Engineer: The target is the archaeal ribonuclease VapC.

Target sequence: MEGGQVVVDASVVVKWFIVEEYSSEARLLRDAYVEGLIDLAAPELLPFEVLNALRYSGAFGEDELKEVARVLDDFQLALFRLEGELALRAVEVAMRKGVTIYDASYVALAELLGATLYTADEKLIRKTRDLGVVKHVSEFQV

Starting minibinder: MEESLFERVLRAALRIERAIRNGERSPTDDDIRKLRRRLRLALYFDDAASFTEEELAATARRVAGDDAADYDFLMEIIRER

Co-folded model of the target and the binder:
């Protein structure tokens, strides 16, 4: 597979499991990964955020949420610890753009990998637009 | 009719297998593990986890057409998923 690498955050991944605004667009990205056309990366925080968001959605019973956890394992996303250059850049992004360290870790990872972060978080996009690595999930094309 | 994710994954699997068969690509153990993983994901998102082996085989036949080697390969990855 010769596709590029993409960073995703929880706002996109949640839409693979529950129907929300932009779920159709998020599914294009999901399907591209499952078909082997792209690779996915994220900070290690991602599975925690996804499972927590789905828990509070009210749409998943215990067995269903366990199945989501197994599906997330099957994705085999490249997960990155917040350390070294990633951590230093995440701090810079958070302080300079006024975003949380959690959000900054996704942005900094995209920068370090030379990848695009796809997100559905419009506030994050506005605050980081000048860095050139953050796009709305609706902009994804195979 | 629009192809399901499962069908698209099966077609991607055939592209890899054909490249190996033709000497254009070297096989790796990782290739097979990735294909099986992607197959499980596709079945989950298509809501096809409860499909019978007959239903899975029918899809593999549709994707492989008349090519027996292609069909046998798809059935191997389906059985070992």
């Amino acid at each position: 597979m010769e596709g590029g690498q993409v960073v995703v955050d929880a706002s996109v991944v949640v839409k693979w499991f529950i129907v929300e605004e932009y779920s159709s667009e998020a599914r294009l990205l999901r399907d591209a990964y499952v078909e082997g056309l792209i690779d996915l990366a994220a900070p290690e925080l991602l599975p925690f955020e996804v499972l927590n968001a789905l828990r509070y959605s009210g749409a998943f019973g215990e067995d269903e949420l366990k199945e989501v956890a197994r599906v997330l394992d099957d994705f085999q996303l490249a997960l990155f610890r917040l350390e070294g250059e990633l951590a230093l850049r995440a701090v810079e992004v958070a302080m300079r753009k006024g975003v949380t360290i959690y959000d900054a870790s996704y942005v900094a990872l995209a920068e370090l990998l030379g990848a695009t972060l796809y997100t559905a978080d419009e506030k994050l996009i506005r605050k980081t637009r000048d860095l050139g690595v953050v796009k709305h999930v609706s902009e994804f094309q195979v | 009719m629009e192809e399901s994710l499962f069908e698209r994954v099966l077609r991607a699997a055939l592209r890899i297998e054909r490249a190996i068969r033709n000497g254009e690509r070297s096989p790796t153990d990782d290739d097979i593990r990735k294909l099986r993983r992607r197959l499980r994901l596709a079945l989950y998102f298509d809501d096809a986890a409860s499909f019978t082996e007959e239903e899975l085989a029918a899809t593999a036949r549709r994707v492989a057409g008349d090519d027996a080697a292609d069909y046998d390969f798809l059935m191997e990855i389906i059985r070992e998923r």

Analyst: All structures and binding outcomes here come from computational prediction, not from experimental measurement.

Engineer: The first mutant of the binder is Leu5→His + Leu41→Val + Phe45→Trp. What do the original residues touch, and what happens?

Analyst: Leu5 rests on target Asp31, Val34 and Glu35, and Leu41 on target Val34, Asp74 and Phe75. Phe45 sits among target Trp16, Phe17, Arg30, Val71 and Phe75. Predicted affinity is far lower, with no reliable docking arrangement. Shrinking one hydrophobic side chain while enlarging its neighbour may spoil the fit, though the histidine could also be responsible.

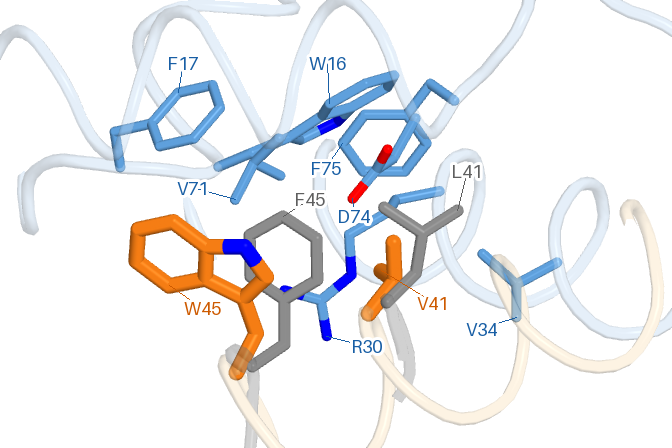
Phe45→Trp and Leu41→Val near target Trp16, Phe17, Val34 and Phe75, with old side chains gray, new ones orange and target residues blue. Here and below, any dashes link polar atoms that lie close in one sampled model; only those that persist from model to model count as bonds in the text.

Engineer: What about Val9→Met + Arg37→Leu + Leu41→Tyr?

Analyst: Val9, like Leu41, touches target Val34. Arg37 hydrogen-bonds to target Tyr33 and the backbone of Asp74 and Phe75. The modelled interaction gets much weaker, and the binder's placement becomes uncertain. Leucine's side chain cannot make those hydrogen bonds, and the two larger residues may crowd target Val34.

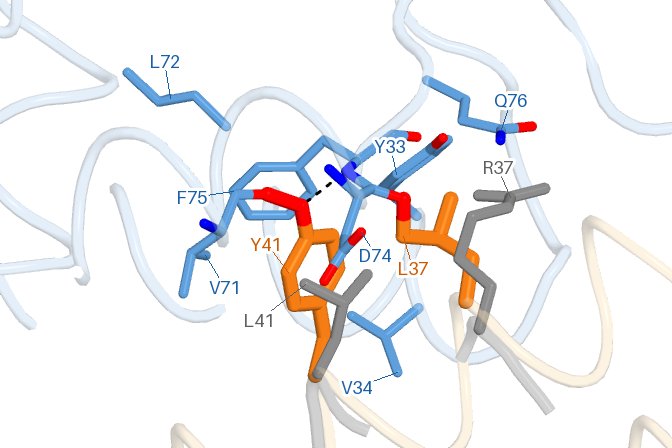
Leu41→Tyr and Arg37→Leu beside target Tyr33, Val34, Asp74 and Phe75.

Engineer: And Leu35→Trp?

Analyst: Leu35, on the binder's second helix, has no consistent target contact. Predicted affinity is higher, so this becomes the parent sequence. The tryptophan lies against target Glu35. Binder Ala12 now reaches that glutamate too, while Leu5 loses it, and binder Arg8 adds packing against target Asp31. The large ring probably extends the interface by covering the glutamate's carbon chain.

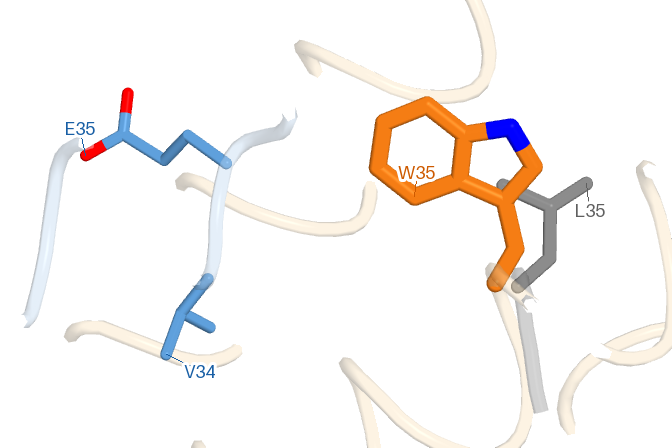
Leu35→Trp next to target Val34 and Glu35.

Engineer: How does Arg8→Ile + Arg37→Asp + Leu41→Ile compare with that parent?

Analyst: Arg8 forms salt bridges with target Asp31 and Glu35. Arg37 bonds to the backbone of target Asp74, and Leu41 touches target Val34, Val71, Asp74 and Phe75. The modelled interaction gets weaker. Ile8 touches target Glu35 but cannot form salt bridges, Asp37 puts negative charge beside target Asp74, and Ile41 misses target Val71. Each could contribute, despite a new hydrogen bond from binder Arg38 to the backbone of target Tyr33.

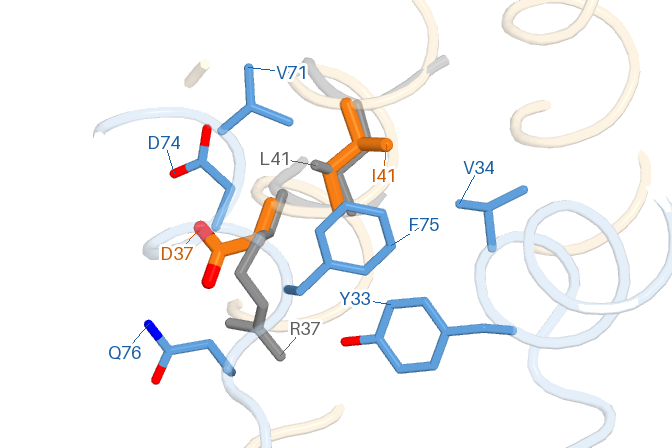
Leu41→Ile and Arg37→Asp near target Val34, Val71, Asp74 and Gln76.

Engineer: What comes of Leu5→Val + Arg38→Asn + Leu41→Phe?

Analyst: All three touch target Val34, with Leu5 also on target Asp31 and Arg38 on target Gly36. Predicted affinity is much lower, and no trustworthy complex emerges. The substitutions reshape the surface around that valine together, plausibly leaving gaps at the shortened residues and crowding at the phenylalanine.

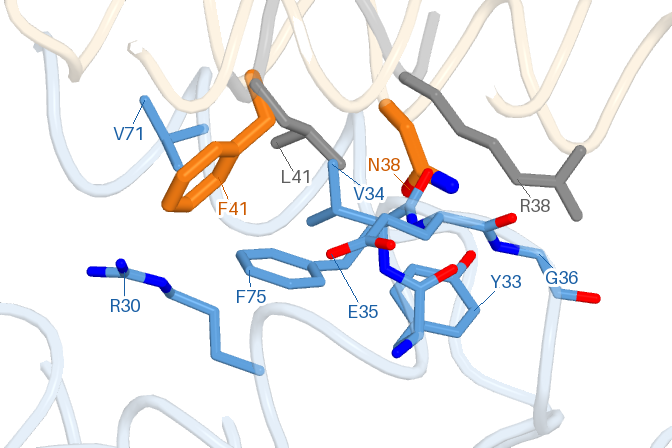
Leu41→Phe and Arg38→Asn overlaid on the parent's pose, near target Tyr33, Val34, Gly36 and Phe75.

Engineer: What does Asp29→Pro do?

Analyst: Asp29 lies in a binder loop, without steady target contact. Predicted affinity is about the same, and the parent stays. Proline also remains clear of the target, and the loop apparently accepts its rigidity.

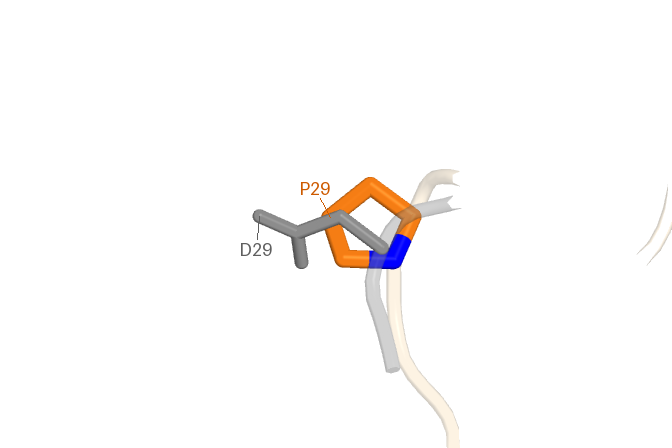
Asp29→Pro, with no target residue close enough to draw.

Engineer: Take Leu5→Gln + Ala12→Arg + Trp35→Ile.

Analyst: Leu5 lies on target Asp31 and Val34, while Ala12 and Trp35 touch target Glu35. The modelled interaction gets far weaker. Gln5 hydrogen-bonds to target Asp31 and Glu35, and Arg12 to the backbone of target Gly36. However, Ile35 has no lasting contact, binder Arg8 loses its salt bridge to target Asp31, and binder Val9 leaves target Val34. The new hydrogen bonds, which must compete with water, seem not to repay those losses.

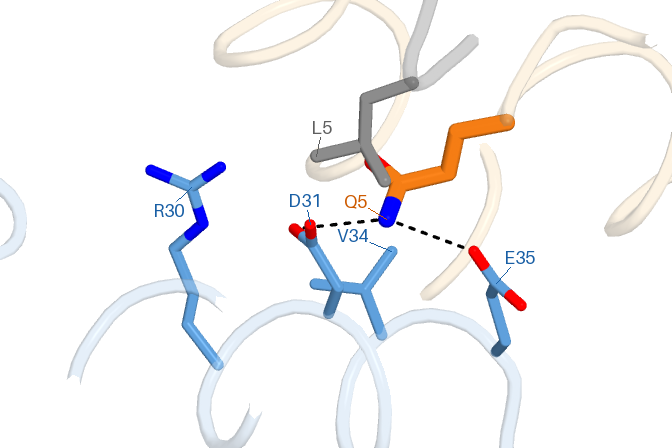
Leu5→Gln beside target Asp31, Val34 and Glu35.

Engineer: And Arg62→Lys?

Analyst: Arg62, on the binder's third helix, does not engage the target. The modelled interaction is essentially unchanged, so the parent stands. Lysine keeps the charge and also stays off the interface. Binder Ala12 slips away from target Glu35 at no evident cost.

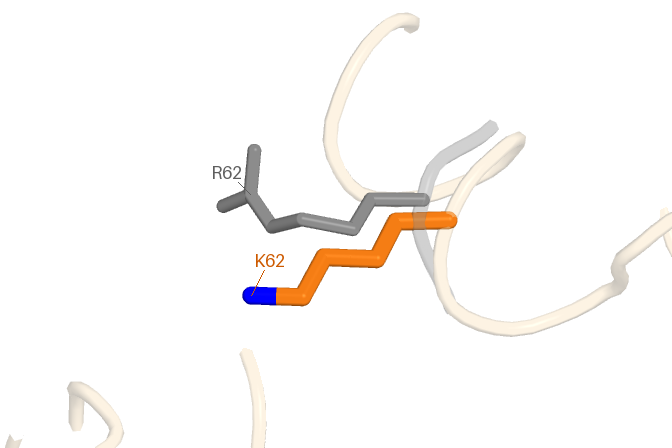
Arg62→Lys, with no target residue near enough to show.

Engineer: How does Leu5→Val + Arg38→Ala + Tyr44→Leu fare?

Analyst: Leu5 and Arg38 flank target Val34, and Tyr44 lies against target Phe17, Glu67 and Val71. Predicted affinity is far lower, without a dependable binding position. Every replacement is smaller, so packing probably thins across the interface.

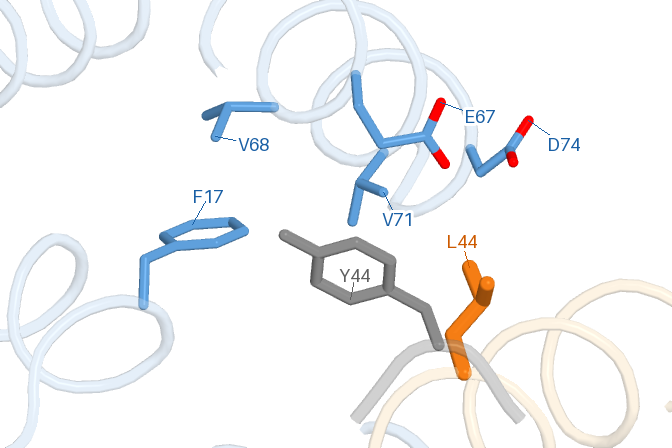
Tyr44→Leu near target Phe17, Glu67 and Val71.

Engineer: What about Glu80→Gly?

Analyst: Glu80 is in the binder's tail, with no regular target contact. Predicted affinity hardly moves, and the parent is kept. Glycine makes no contact either, so the tail seems to matter little. Binder Ala12 again drops its contact with target Glu35.

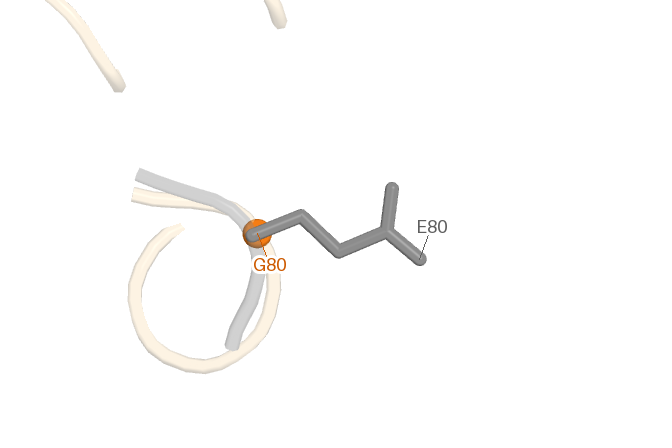
Glu80→Gly, with no target residue within drawing range.

Engineer: What happens with Arg38→Tyr?

Analyst: Arg38 leans on target Val34 and Gly36. The modelled interaction holds about level, leaving the parent in place. Tyrosine keeps target Val34 and trades Gly36 for Tyr33, while binder Arg8 loses some packing on target Asp31. This suggests position 38 needs no positive charge, since a ring can supply comparable packing.

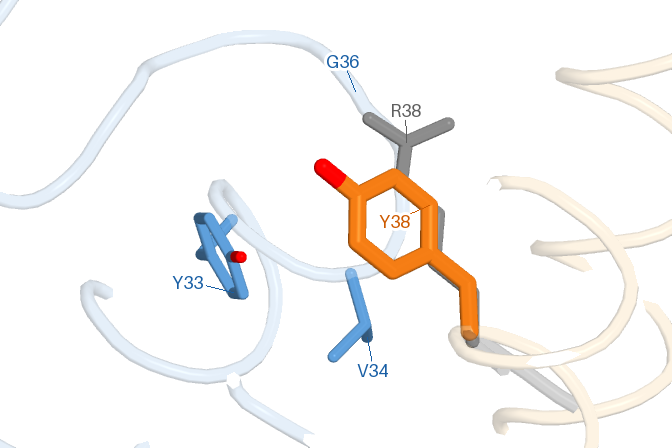
Arg38→Tyr beside target Tyr33, Val34 and Gly36.

Engineer: Consider Arg8→Met + Ala12→Ser + Phe45→Leu.

Analyst: Arg8 pairs with target Asp31 and Glu35, Ala12 touches the same glutamate, and Phe45 nestles against target Trp16, Phe17 and Phe75. Predicted affinity is much lower, and the docking is unresolved. Losing both the salt bridges and the aromatic ring is a likely cause, though the effects cannot be separated.

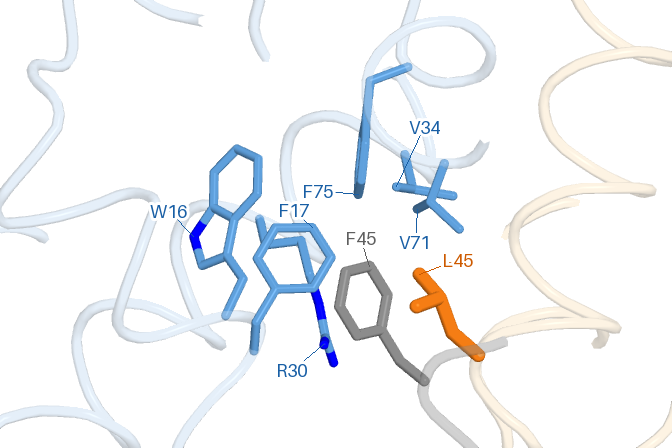
Phe45→Leu among target Trp16, Phe17, Arg30, Val71 and Phe75.

Engineer: And Arg37→Lys + Ala42→Ser + Tyr44→Trp?

Analyst: Arg37 bonds to the backbone of target Asp74 and touches target Gln76. Ala42 grazes target Val34, and Tyr44 covers target Phe17, Glu67 and Val71. The modelled interaction gets much weaker. Lys37 swaps the backbone bond for a salt bridge to target Asp74, Ser42 still only grazes, and Trp44 keeps tyrosine's partners while adding a hydrogen bond to target Glu67. Binder Arg8 and Ala12 lose some packing, but the contacts do not explain so large a drop.

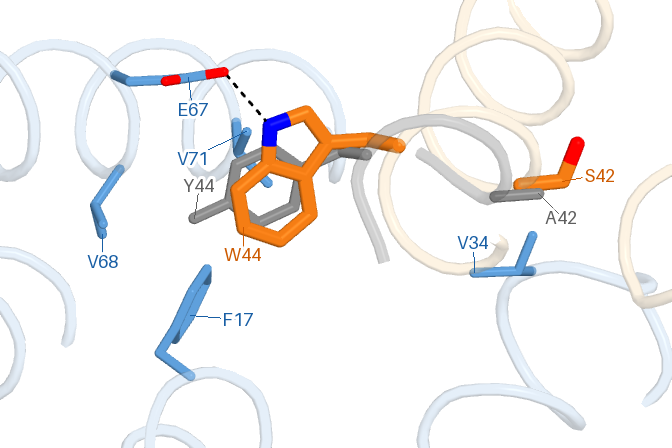
Tyr44→Trp and Ala42→Ser near target Phe17, Val34, Glu67 and Val71.

Engineer: What is predicted for Ala12→Leu + Tyr44→Arg + Phe45→Tyr?

Analyst: Ala12 touches target Glu35, while Tyr44 and Phe45 share target Phe17 and Val71. Predicted affinity is far lower, with no convincing placement of the binder. A charge and a hydroxyl may be costly on this hydrophobic patch, and leucine may be too bulky at position 12.

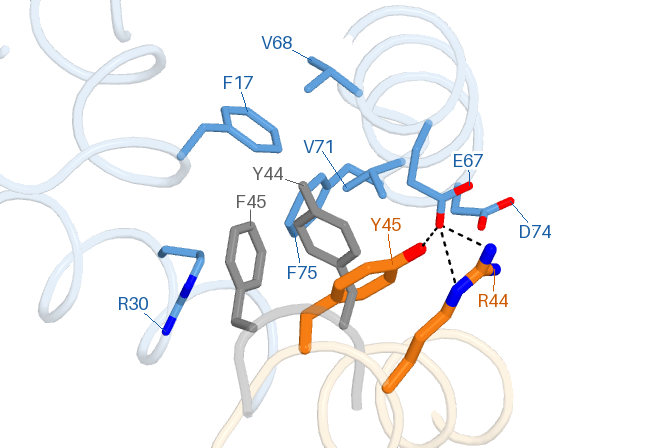
Phe45→Tyr and Tyr44→Arg near target Phe17, Arg30, Glu67, Val71 and Phe75.

Engineer: How about Arg8→Ala + Val9→Thr + Arg38→Ile?

Analyst: Arg8 holds target Asp31 and Glu35, and the other two touch target Val34. The modelled interaction gets far weaker, and the complex is too uncertain to read contacts from. Alanine cannot form salt bridges and threonine brings polarity to a hydrophobic contact, either of which could contribute.

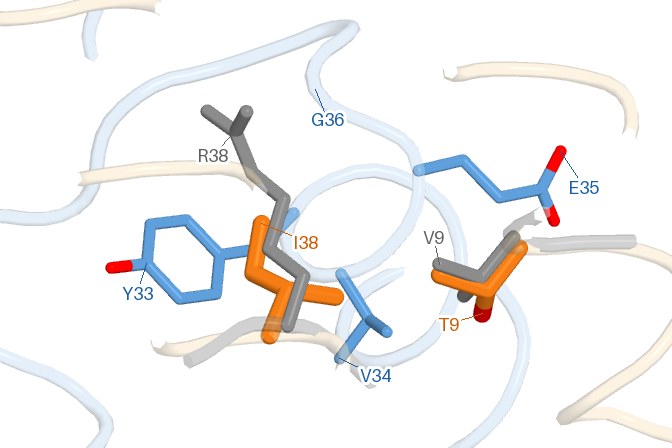
Arg38→Ile and Val9→Thr superimposed on the parent's pose, beside target Tyr33, Val34, Glu35 and Gly36.

Engineer: And Leu5→Ala + Arg38→Met + Tyr44→Arg?

Analyst: Leu5 and Arg38 border target Val34, and Tyr44 meets target Phe17, Glu67 and Val71. Predicted affinity is much lower, and the binder finds no well-defined position. Since position 38 tolerates an uncharged tyrosine, the lost leucine bulk and the lost ring at 44 are likelier causes, though neither is isolated.

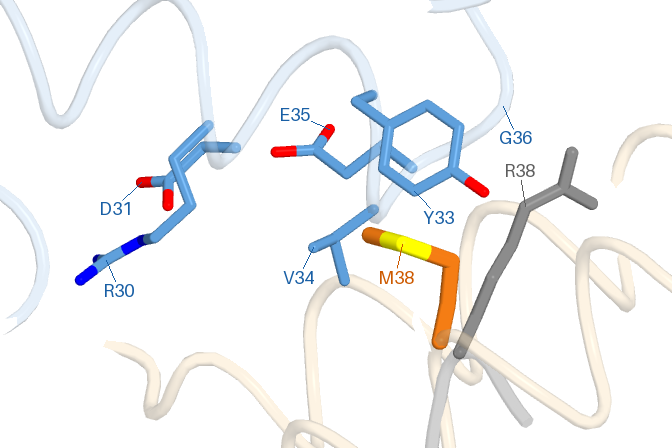
Arg38→Met placed on the parent's pose, near target Tyr33, Val34 and Gly36.

Engineer: What does Val9→Ile do?

Analyst: Val9, on the binder's first helix, touches target Val34. The modelled interaction gets weaker. Isoleucine keeps that contact and reaches target Glu35, but binder Ala12 and Trp35 both lose that glutamate. The extra carbon may displace them, suggesting little spare room here.

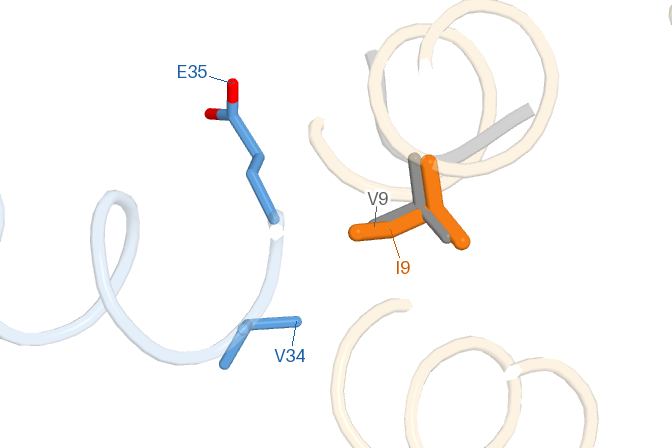
Val9→Ile against target Val34 and Glu35.

Engineer: What about Ala12→Ser + Lys34→Asp + Arg61→Ala?

Analyst: Ala12 touches target Glu35, while binder Lys34 and Arg61 have no steady target partners. Predicted affinity is higher, making this the parent sequence. Ser12 only brushes target Glu35, and Asp34 and Ala61 stay off the target. Binder Arg37 gains a hydrogen bond to the backbone of target Phe75, and binder Arg38 one to the backbone of target Tyr33, although binder Arg8 loses packing on target Asp31. The benefit may be indirect, through how the helices settle, and no single substitution can take credit.

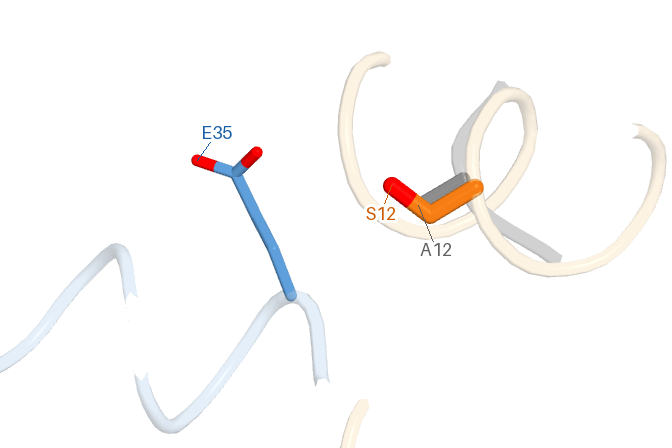
Ala12→Ser beside target Glu35.

Engineer: How does Ala42→Ser + Tyr44→Ile + Phe45→Tyr compare with it?

Analyst: Ala42 skims target Val34. Tyr44 touches target Phe17, Glu67 and Val71, and Phe45 touches target Trp16, Phe17, Arg30, Val71 and Phe75. The modelled interaction gets much weaker. Ser42 still skims, but Ile44 retains only target Val71, and Tyr45 only target Arg30 and Phe75. Losing target Trp16 and Phe17 probably outweighs a new hydrogen bond from binder Ser12 to the backbone of target Glu35.

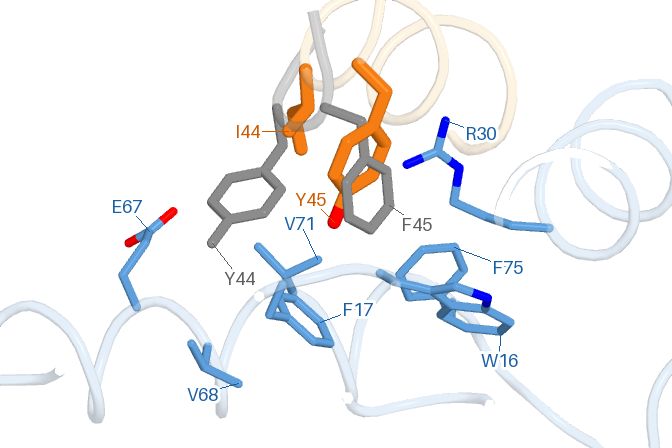
Phe45→Tyr and Tyr44→Ile near target Trp16, Phe17, Arg30, Val71 and Phe75.

Engineer: Which design is best overall?

Analyst: The one carrying Ala12→Ser + Lys34→Asp + Leu35→Trp + Arg61→Ala. Its predicted affinity is far higher than the starting binder's, and its interface is confidently modelled, with binder Ile16 and Trp35 also touching target Met1.

Final sequence: MEESLFERVLRSALRIERAIRNGERSPTDDDIRDWRRRLRLALYFDDAASFTEEELAATAARVAGDDAADYDFLMEIIRER

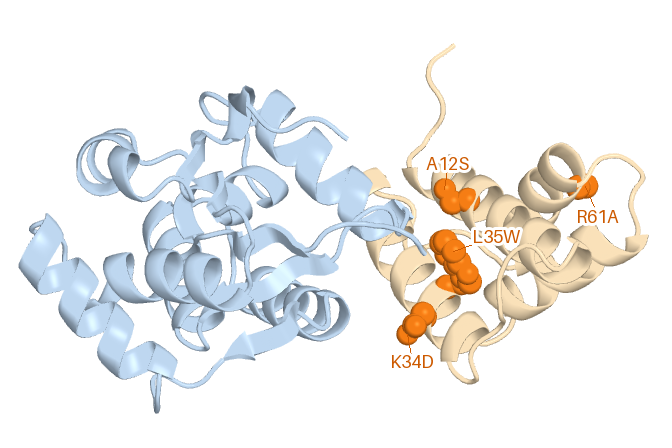
The final complex, with the target pale blue, the binder pale orange and side chains that differ from the start as orange spheres.

Engineer: What does this target want from a binder?

Analyst: The predictions favor a closely fitted hydrophobic centre. Binder Phe45 and Tyr44 supply rings for the patch around target Trp16, Phe17, Val71 and Phe75, while binder Leu5, Val9 and Leu41 supply aliphatic side chains around target Val34. Positive charges meet the acidic rim: binder Arg8 pairs with target Asp31 and Glu35, and binder Arg40 with target Asp74, while binder Arg37 bonds to the nearby target backbone. Tryptophan at binder position 35 adds useful packing, and position 38 accepts arginine or tyrosine.

The predictions argue against extra bulk at binder position 9, resizing or adding polarity to the centre, removing Arg8 or Arg37, and placing negative charge beside target Asp74. Apart from position 9, those warnings come from combined substitutions, so they are less certain for any one residue.